# Which side chains suit a DUF6547 protein? A minibinder, swap by swap

The target is a DUF6547 family protein from Eubacteriales, and the sequence may be just one of its domains.

Target sequence: MEELNMDKATEMYKEIIDELANMSKDCADARGVKKGKLPGTDAEQMGMNDILKKLNDTERDILAELIIDVYHSGIYDTLEKLEWLRCCKNMELTVEGEKLPLDKYEGIPNDYIGRRSDWEWPEED
Starting minibinder: SIEKDLANLKLMAEKSLVFAEKAEERGDPDDLKVLEEKKGKAAKKIERMGFKSEVLRRLVAIVEEEKKEEKIDYIKEFKELLEVLS

The two are predicted to dock like this:
Amino acid sequence: MEELNMDKATEMYKEIIDELANMSKDCADARGVKKGKLPGTDAEQMGMNDILKKLNDTERDILAELIIDVYHSGIYDTLEKLEWLRCCKNMELTVEGEKLPLDKYEGIPNDYIGRRSDWEWPEED
Amino acid sequence: SIEKDLANLKLMAEKSLVFAEKAEERGDPDDLKVLEEKKGKAAKKIERMGFKSEVLRRLVAIVEEEKKEEKIDYIKEFKELLEVLS
């Protein structure tokens, strides 16, 4: 039971990092920018759509890449804050009663950027 | 692979440099604790890769400089690390 719980906590942590890394590579706003239409109907969204209509396909692709970069940066900065809390305030993260091993690898934000960019989890043995 | 680990170390160093620059602006002493941890993670990763090369010797020298200085200049150290990794 104890070894199974440790394995489950590690697998939960790795799955969370992997899911965040995968999630960071695309977002609804970037897809909307590529298509030239964001889904909102408020004044700000409609104004953005007016601008997008004036851009060519190449310009919209570049803007979508910037949106993805900003999205990724928001995720990274959030994880960096959690790392700060772990380091400076002894923050712990528990999921379904399992304390996640936040310091087992390169650290929360570093594990995320590694997984986003082809770094592989170290072998267990 | 070693190539992927080196690329990851470079990304870690780049993010650490950005953090160090922000920490200098904030002036929060707790940020120094985070910077020391980031440096330690980089050093541990270098050791795990098992380099006995010129790169490792230069990286070890960067890490060991902390004991020779009264105040650690983290921006300088991460810039030097990135220079070696480039």

Everything below, structures and outcomes alike, was computed; nothing here was measured in an assay.

## 1. Asn8Ser

This variant changed one residue in the binder's first helix. Asn8 packed against the target's Trp119, which sits in a loop. The swap to serine kept a small polar group but shortened it.

The thing to know about Asn8Ser is that it was predicted to leave the interaction with the target alone. Ser8 still rested on Trp119, which probably explains the tie: one modest polar contact replaced another. The running best stayed as it was, with Asn8.

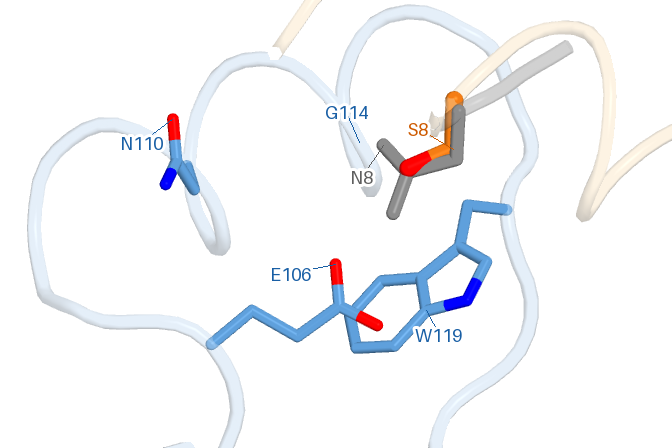
Asn8Ser near the target's Glu106, Asn110, Gly114 and Trp119, with the old side chain in gray, the new one in orange and the target's residues in blue. These views use one predicted model apiece and draw its polar contacts as dashes; only those that persist from model to model count as bonds in the text.

## 2. Lys15Trp, Asp30Val and Lys45Tyr

Three swaps went in together. In the first helix, Lys15 lay against the target's Tyr76 and Ile113. In the second, Asp30 packed on Trp84 and Cys88 and formed a salt bridge with Lys89, while Lys45 formed one with Glu106.

Where Lys15Trp, Asp30Val and Lys45Tyr were made, this binder's predicted affinity slipped by a large margin. The model found no reliable placement for the complex, so there are no new contacts to read. Two salt bridges were put at risk at once, a plausible cause, but the trio can't be untangled. None of it was kept.

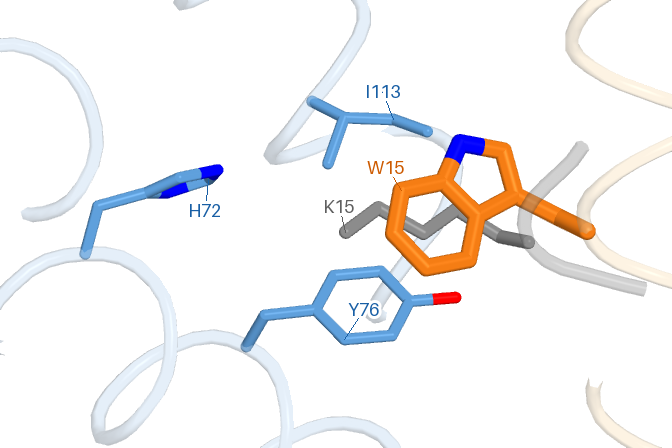
Lys15Trp laid onto the earlier design's pose, near the target's His72, Tyr76 and Ile113.

## 3. Lys45Ala

Here Lys45, in the second helix, was changed alone. Its salt bridge with the target's Glu106 was exchanged for a small, uncharged methyl group.

With Lys45Ala, binding came out about equal to the running best, as predicted. Ala45 made only marginal contact with Glu106. The binder's Lys41 and Arg48 also paired with Glu106, so the charge lost at 45 was probably covered by its neighbors. The running best kept Lys45.

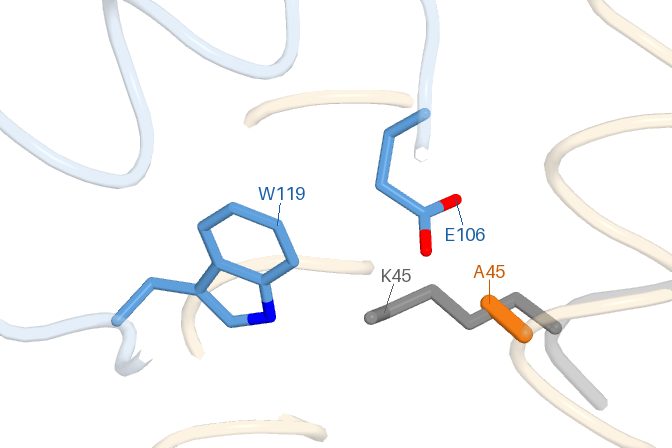
Lys45Ala, with the target's Glu106 and Trp119.

## 4. Asp28Phe

Asp28 sits in the loop just before the binder's second helix, at the fringe of the interface, where it only grazed the target's Trp84. The swap replaced a small acid with a large aromatic ring.

With Asp28Phe applied, binding to the target was presumably reduced, and severely. The predicted complex lost its dependable pose, so the contacts don't say why. Bulk at a tight edge is one possibility, no more than that. Asp28 stayed.

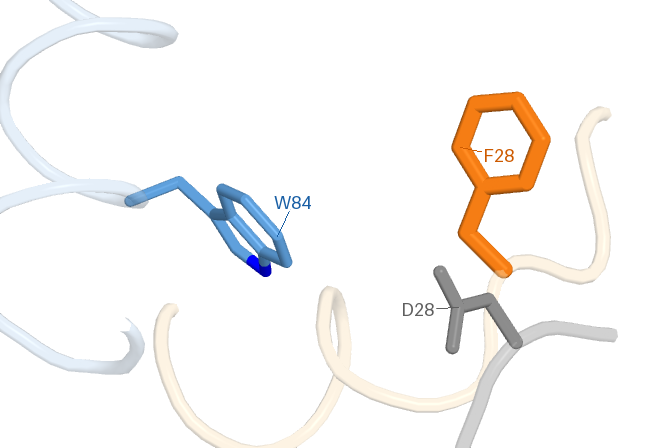
Asp28Phe beside the target's Trp84.

## 5. Asn8Phe

Back to position 8, where Asn8 touched only Trp119 of the target. This time the side chain became large, aromatic and greasy.

Our model estimated that Asn8Phe boosted binding. Phe8 packed on Glu106, Asn110, Gly114 and Trp119, a much wider footprint. The Asp5 hydrogen bond to Trp119 and the Lys45 salt bridge with Glu106 both disappeared, yet the balance was still favorable, probably because the ring buried more surface than serine or asparagine could. Phe8 was carried forward.

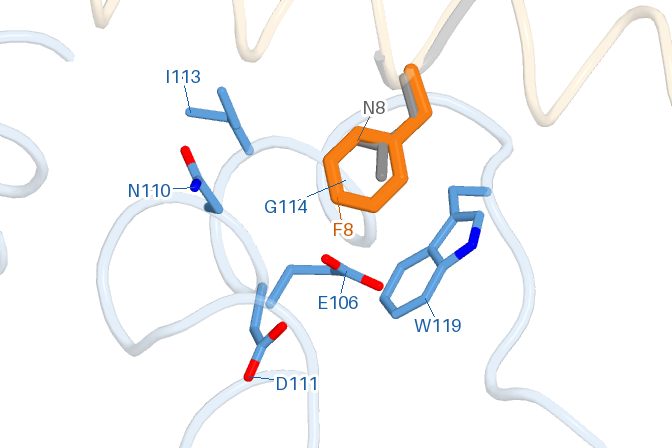
Asn8Phe among the target's Glu106, Asn110, Asp111, Ile113, Gly114 and Trp119.

## 6. Lys4Glu, Leu11Ile and Asp30Glu

Next came another trio. Lys4, near the start of the first helix, formed a salt bridge with the target's Glu120. Leu11 brushed Ile113 and Ser117, and Asp30 packed on Trp84 and Cys88.

So here's the deal with the Lys4Glu, Leu11Ile and Asp30Glu variant: it was predicted to bind the target far worse, with no trustworthy pose. Lys4Glu set a negative charge facing the acidic Glu120, a likely liability. Still, the three were never separated, so the blame stays shared. The running best was unchanged.

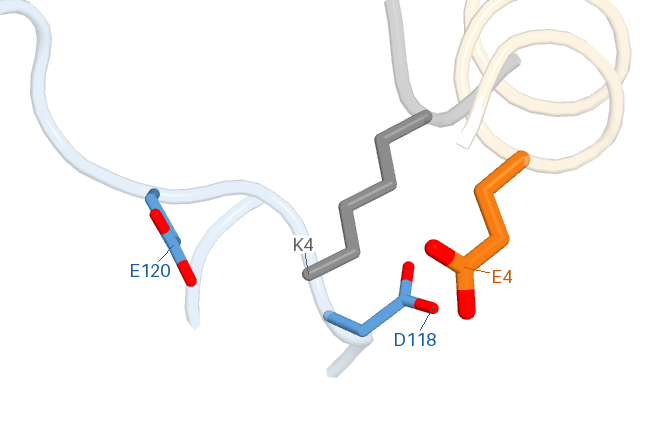
Lys4Glu laid onto the earlier design's pose, near the target's Asp118 and Glu120.

## 7. Leu11Val, Asp28Leu and Asp30Thr

This variant trimmed Leu11 and removed two acids around the start of the second helix. Leu11 and Asp28 had only slight contact with the target, whereas Asp30 packed on Trp84 and Cys88.

The thing to know about Leu11Val, Asp28Leu and Asp30Thr is that together they were predicted to weaken the interaction with the target drastically. Once again the complex could not be placed with confidence. Asp30 had the most contact to lose, but that is only a hint about which swap mattered. All three were dropped.

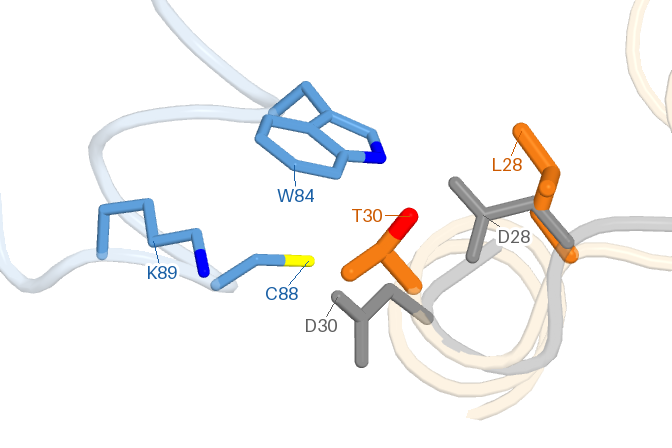
Asp28Leu and Asp30Thr laid onto the earlier design's pose, near the target's Trp84, Cys88 and Lys89.

## 8. Phe8Tyr, Met12Leu and Val34Leu

These three swaps were conservative. Phe8 covered Glu106, Asn110, Gly114 and Trp119 of the target; Met12, one turn along, packed on Glu106 and Asn110; Val34, in the second helix, packed on Trp84 and Cys87.

Where Phe8Tyr, Met12Leu and Val34Leu were made, this binder's predicted affinity was preserved. Tyr8 kept most of the packing and added a hydrogen bond to the backbone of Asn110. Leu12 shifted toward Ile113, and Leu34 also reached Glu83. Lys41 lost its backbone hydrogen bonds to Asp103 and Tyr105, so gains and losses may have canceled. The running best kept its original three residues.

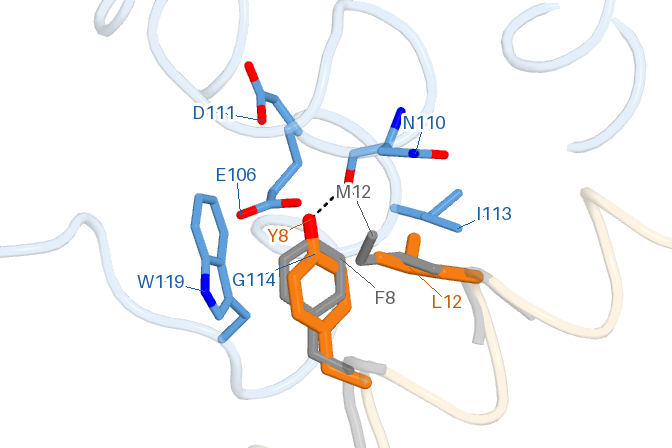
Phe8Tyr and Met12Leu, with the target's Glu106, Asn110, Asp111, Ile113, Gly114 and Trp119.

## 9. Asp31Leu

Asp31, early in the second helix, made a hydrogen bond to the target's Trp84. Leucine is similar in size but has no polar group.

With Asp31Leu, binding came out weaker than for the running best, as predicted. Leu31 held no lasting contact with the target. Neighboring Asp30 picked up a salt bridge with Lys89, but that evidently didn't make up the difference. The lost hydrogen bond is the likeliest reason. Asp31 stayed.

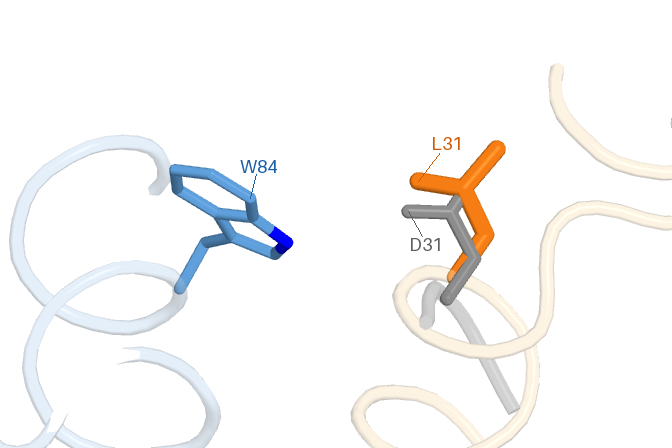
Asp31Leu beside the target's Trp84.

## 10. Glu37Tyr

Glu37, in the middle of the second helix, had mixed surroundings. It formed a salt bridge with the target's Arg86 and packed on Cys87, but it also sat close to two acids, Glu83 and Asp103.

With Glu37Tyr applied, binding to the target was presumably enhanced. Tyr37 packed on Glu83, Arg86, Cys87 and Asp103, and hydrogen-bonded to Arg86 and Asp103. Lys38 gained a salt bridge with Glu83. The swap probably helped by removing a like-charge clash while adding an aromatic surface that could still bond to polar neighbors. Tyr37 joined Phe8 in the running best.

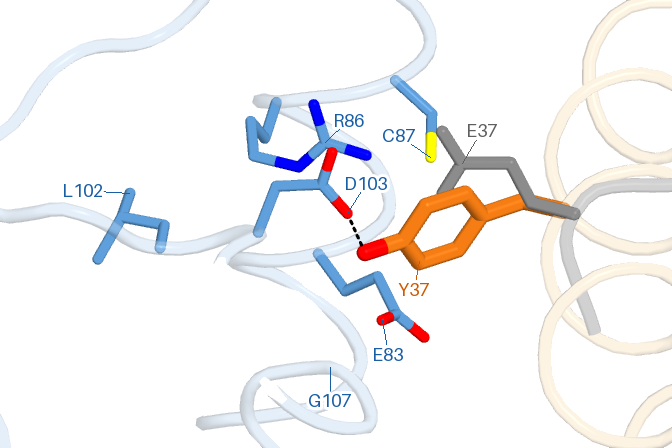
Glu37Tyr among the target's Glu83, Arg86, Cys87, Leu102, Asp103 and Gly107.

## 11. Asp28Leu

Asp28Leu returned, this time by itself. Asp28 still just grazed the target's Trp84 from its loop.

Our model estimated that Asp28Leu did not change binding. Leu28 had no steady contact with the target, and little had been there to lose. The acid at this position therefore looks dispensable, which makes lost charge a poor explanation for the earlier phenylalanine result. The running best kept Asp28.

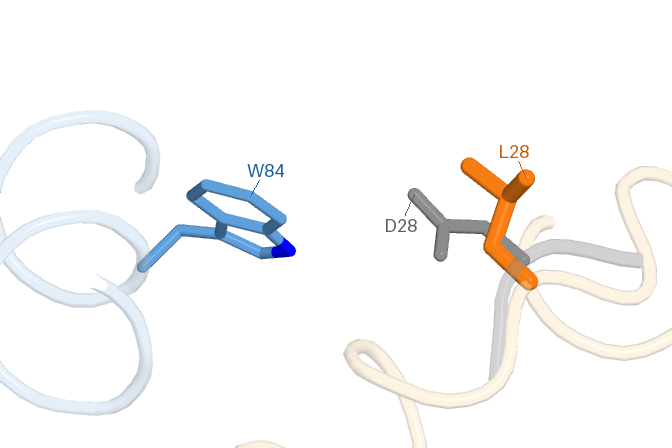
Asp28Leu beside the target's Trp84.

## 12. Phe19Glu

Phe19 lies in the later part of the first helix, where its ring packed against the target's Glu80. The swap put an acid in place of that ring.

So here's the deal with the Phe19Glu variant: it was predicted to bind the target far worse, and no firm pose survived. The likely trouble is twofold: the aromatic packing was gone, and a negative charge now faced the negative Glu80. Phe19 stayed.

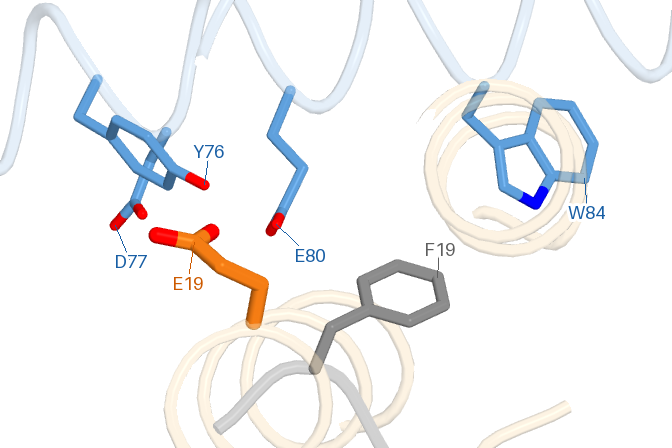
Phe19Glu laid onto the earlier design's pose, near the target's Tyr76, Asp77, Glu80 and Trp84.

## 13. Lys15His, Lys22Arg and Lys41Tyr

Three lysines changed together. Lys15 packed on the target's Tyr76, and Lys22 hovered near Asp77 and Glu80. Lys41, in the second helix, was the busiest: a salt bridge with Asp103, hydrogen bonds to the backbone of Asp103 and Tyr105, and packing on Glu106.

The thing to know about Lys15His, Lys22Arg and Lys41Tyr is that they were predicted to weaken the interaction with the target by a wide margin. Tyr41 hydrogen-bonded to Glu83 and Arg86 instead, while Tyr37 lost its bond to Arg86. His15 kept its packing, so the missing positive charge at 41 is the leading suspect, though unproven. None of the three was kept.

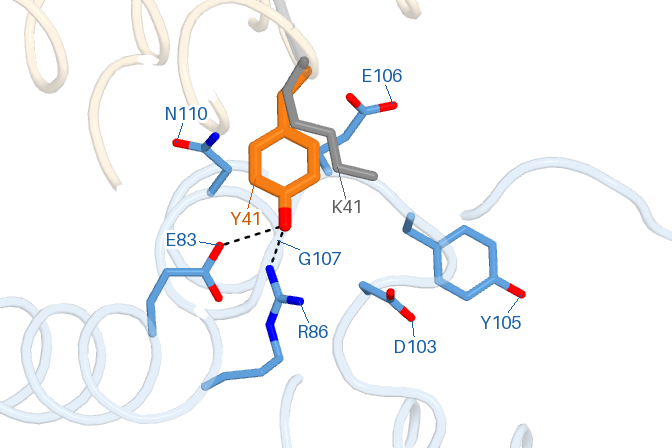
Lys41Tyr among the target's Glu83, Arg86, Asp103, Tyr105, Glu106, Gly107 and Asn110.

## 14. Leu11Phe, Lys15Arg and Lys38Gln

Leu11 lightly touched the target's Ile113 and Ser117, Lys15 packed on Tyr76, and Lys38, in the second helix, formed salt bridges with Glu80 and Glu83.

Where Leu11Phe, Lys15Arg and Lys38Gln were made, this binder's predicted affinity slipped. Phe11 packed on Ile113 and Arg15 held on to Tyr76, but Gln38 had only faint contact with Glu83. Losing a positive charge between two acids is a reasonable explanation, although the swaps weren't tested apart. The running best stood.

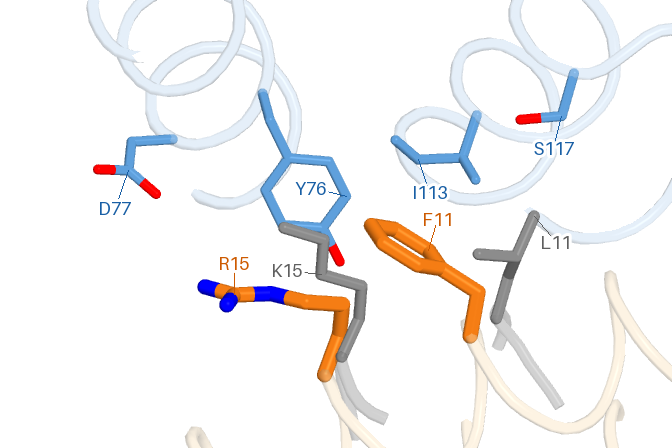
Leu11Phe and Lys15Arg, with the target's Tyr76, Asp77, Ile113 and Ser117.

## 15. Ser86Gln

Ser86 is the binder's last residue, in a loose tail with no steady contact with the target. Glutamine is longer but also uncharged.

With Ser86Gln, binding came out about equal to the running best, as predicted. Gln86 didn't reach the target either. Met12 lost its packing on Glu106, a change the contacts don't explain. Ser86 was retained.

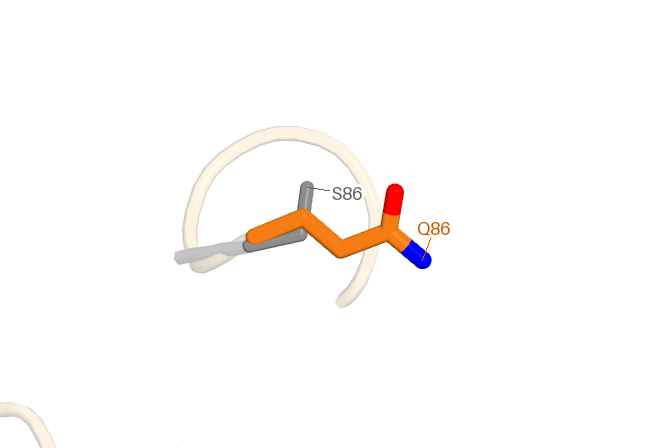
Ser86Gln at the binder's tail, where no target residue is close enough to be drawn.

## 16. Lys4Arg

Lys4 packed on the target's Asp118 in the running best. Arginine keeps the positive charge on a longer side chain.

With Lys4Arg applied, binding to the target was presumably maintained. Arg4 formed a salt bridge with Glu120, while Met12 again came away from Glu106. Either positive residue seems to suit this acidic corner. Lys4 stayed.

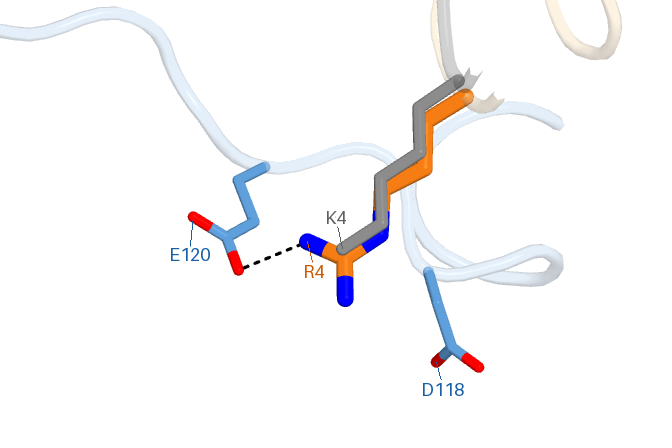
Lys4Arg near the target's Asp118 and Glu120.

## 17. Phe8Tyr, Phe19Trp and Asp30His

This variant altered two aromatic residues and one acid. Phe8 packed on Glu106, Asn110, Gly114 and Trp119 of the target, Phe19 on Glu80, and Asp30 on Trp84 and Cys88.

Our model estimated that Phe8Tyr, Phe19Trp and Asp30His severely diminished binding, with no credible pose. Phe8Tyr had been part of a neutral trio earlier, so suspicion falls more on the other two, but nothing separates them. The running best was unchanged.

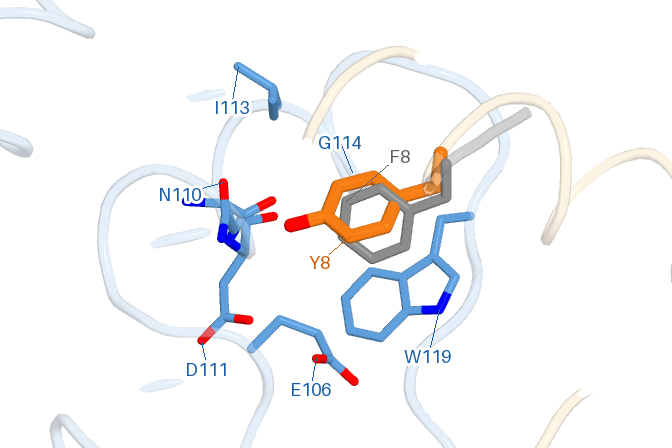
Phe8Tyr laid onto the earlier design's pose, near the target's Glu106, Asn110, Asp111, Ile113, Gly114 and Trp119.

## 18. Asp5Glu

Asp5, near the start of the first helix, had only slight contact with the target's Trp119 in the running best. Glutamate carries the same charge on a slightly longer side chain.

So here's the deal with the Asp5Glu variant: it was predicted to bind the target better. Glu5 made a hydrogen bond to Trp119, and Lys45 regained its salt bridge with Glu106. The extra length probably let the acid reach its partner. Glu5 was carried forward alongside Phe8 and Tyr37.

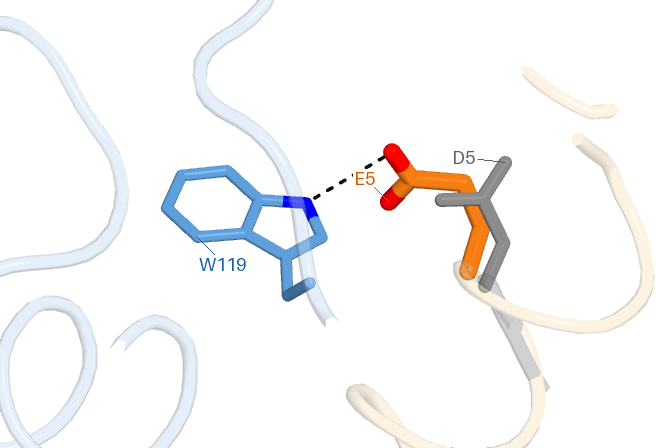
Asp5Glu beside the target's Trp119.

## 19. Lys15Tyr, Glu36Arg and Glu47Lys

Lys15 packed on the target's Tyr76. Glu36 and Glu47, both in the second helix, had no steady contact with the target, and each was swapped from an acid to a base.

The thing to know about Lys15Tyr, Glu36Arg and Glu47Lys is that together they were predicted to strengthen the interaction with the target. Tyr15 packed on Tyr76 and Ile113 and hydrogen-bonded to His72. Arg36 and Lys47 still touched nothing. Tyr15 is the only visible source of new contacts, but a broader charge effect from the other two can't be excluded. All three were kept.

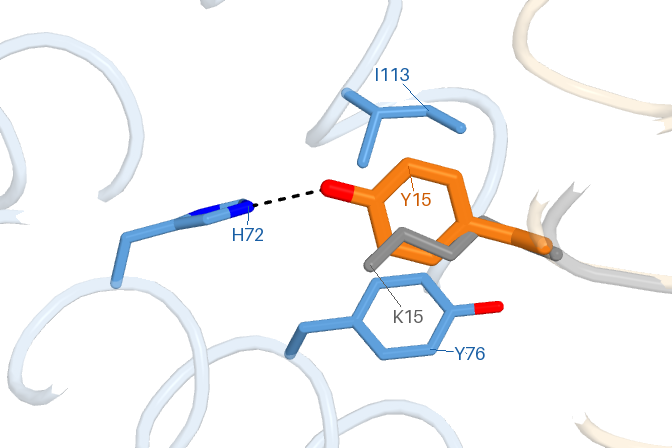
Lys15Tyr among the target's His72, Tyr76 and Ile113.

## Where it ended up

That last variant was the best overall, predicted to bind far better than the starting design. It carries Asp5Glu, Asn8Phe, Lys15Tyr, Glu36Arg, Glu37Tyr and Glu47Lys.

Final design: SIEKELAFLKLMAEYSLVFAEKAEERGDPDDLKVLRYKKGKAAKKIKRMGFKSEVLRRLVAIVEEEKKEEKIDYIKEFKELLEVLS

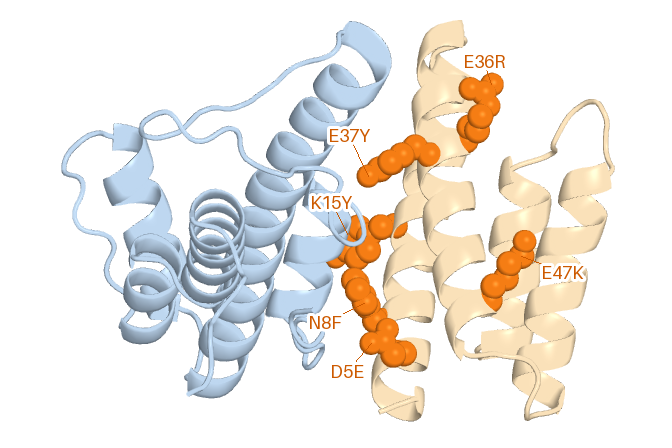
The whole final complex, with the target in pale blue, the binder in pale orange and the side chains that differ from the start as orange spheres.

## What this target wants from a binder

The predictions favor aromatic side chains at a few key places. Position 8 wants a broad ring against Trp119, Asn110 and Gly114; small polar residues did less there. Position 37 wants tyrosine, which packs and hydrogen-bonds between Arg86 and Asp103 without glutamate's charge conflict. Position 19 should keep phenylalanine over Glu80. Tyrosine at 15 looks good beside His72, Tyr76 and Ile113, though it was only tested in company.

The target's many acids favor positive partners: lysine or arginine at 4, and probably lysine at 38 and 41. Lys45 is more forgiving, since alanine there cost nothing in the starting design. Acids suit the two tryptophans, with glutamate at 5 for Trp119 and aspartate at 31 for Trp84. Asp30 is best left alone, because every variant that changed it did far worse, though never by itself.

Avoid acids facing Glu80, probably also near Glu120, and avoid phenylalanine at 28, where leucine was harmless.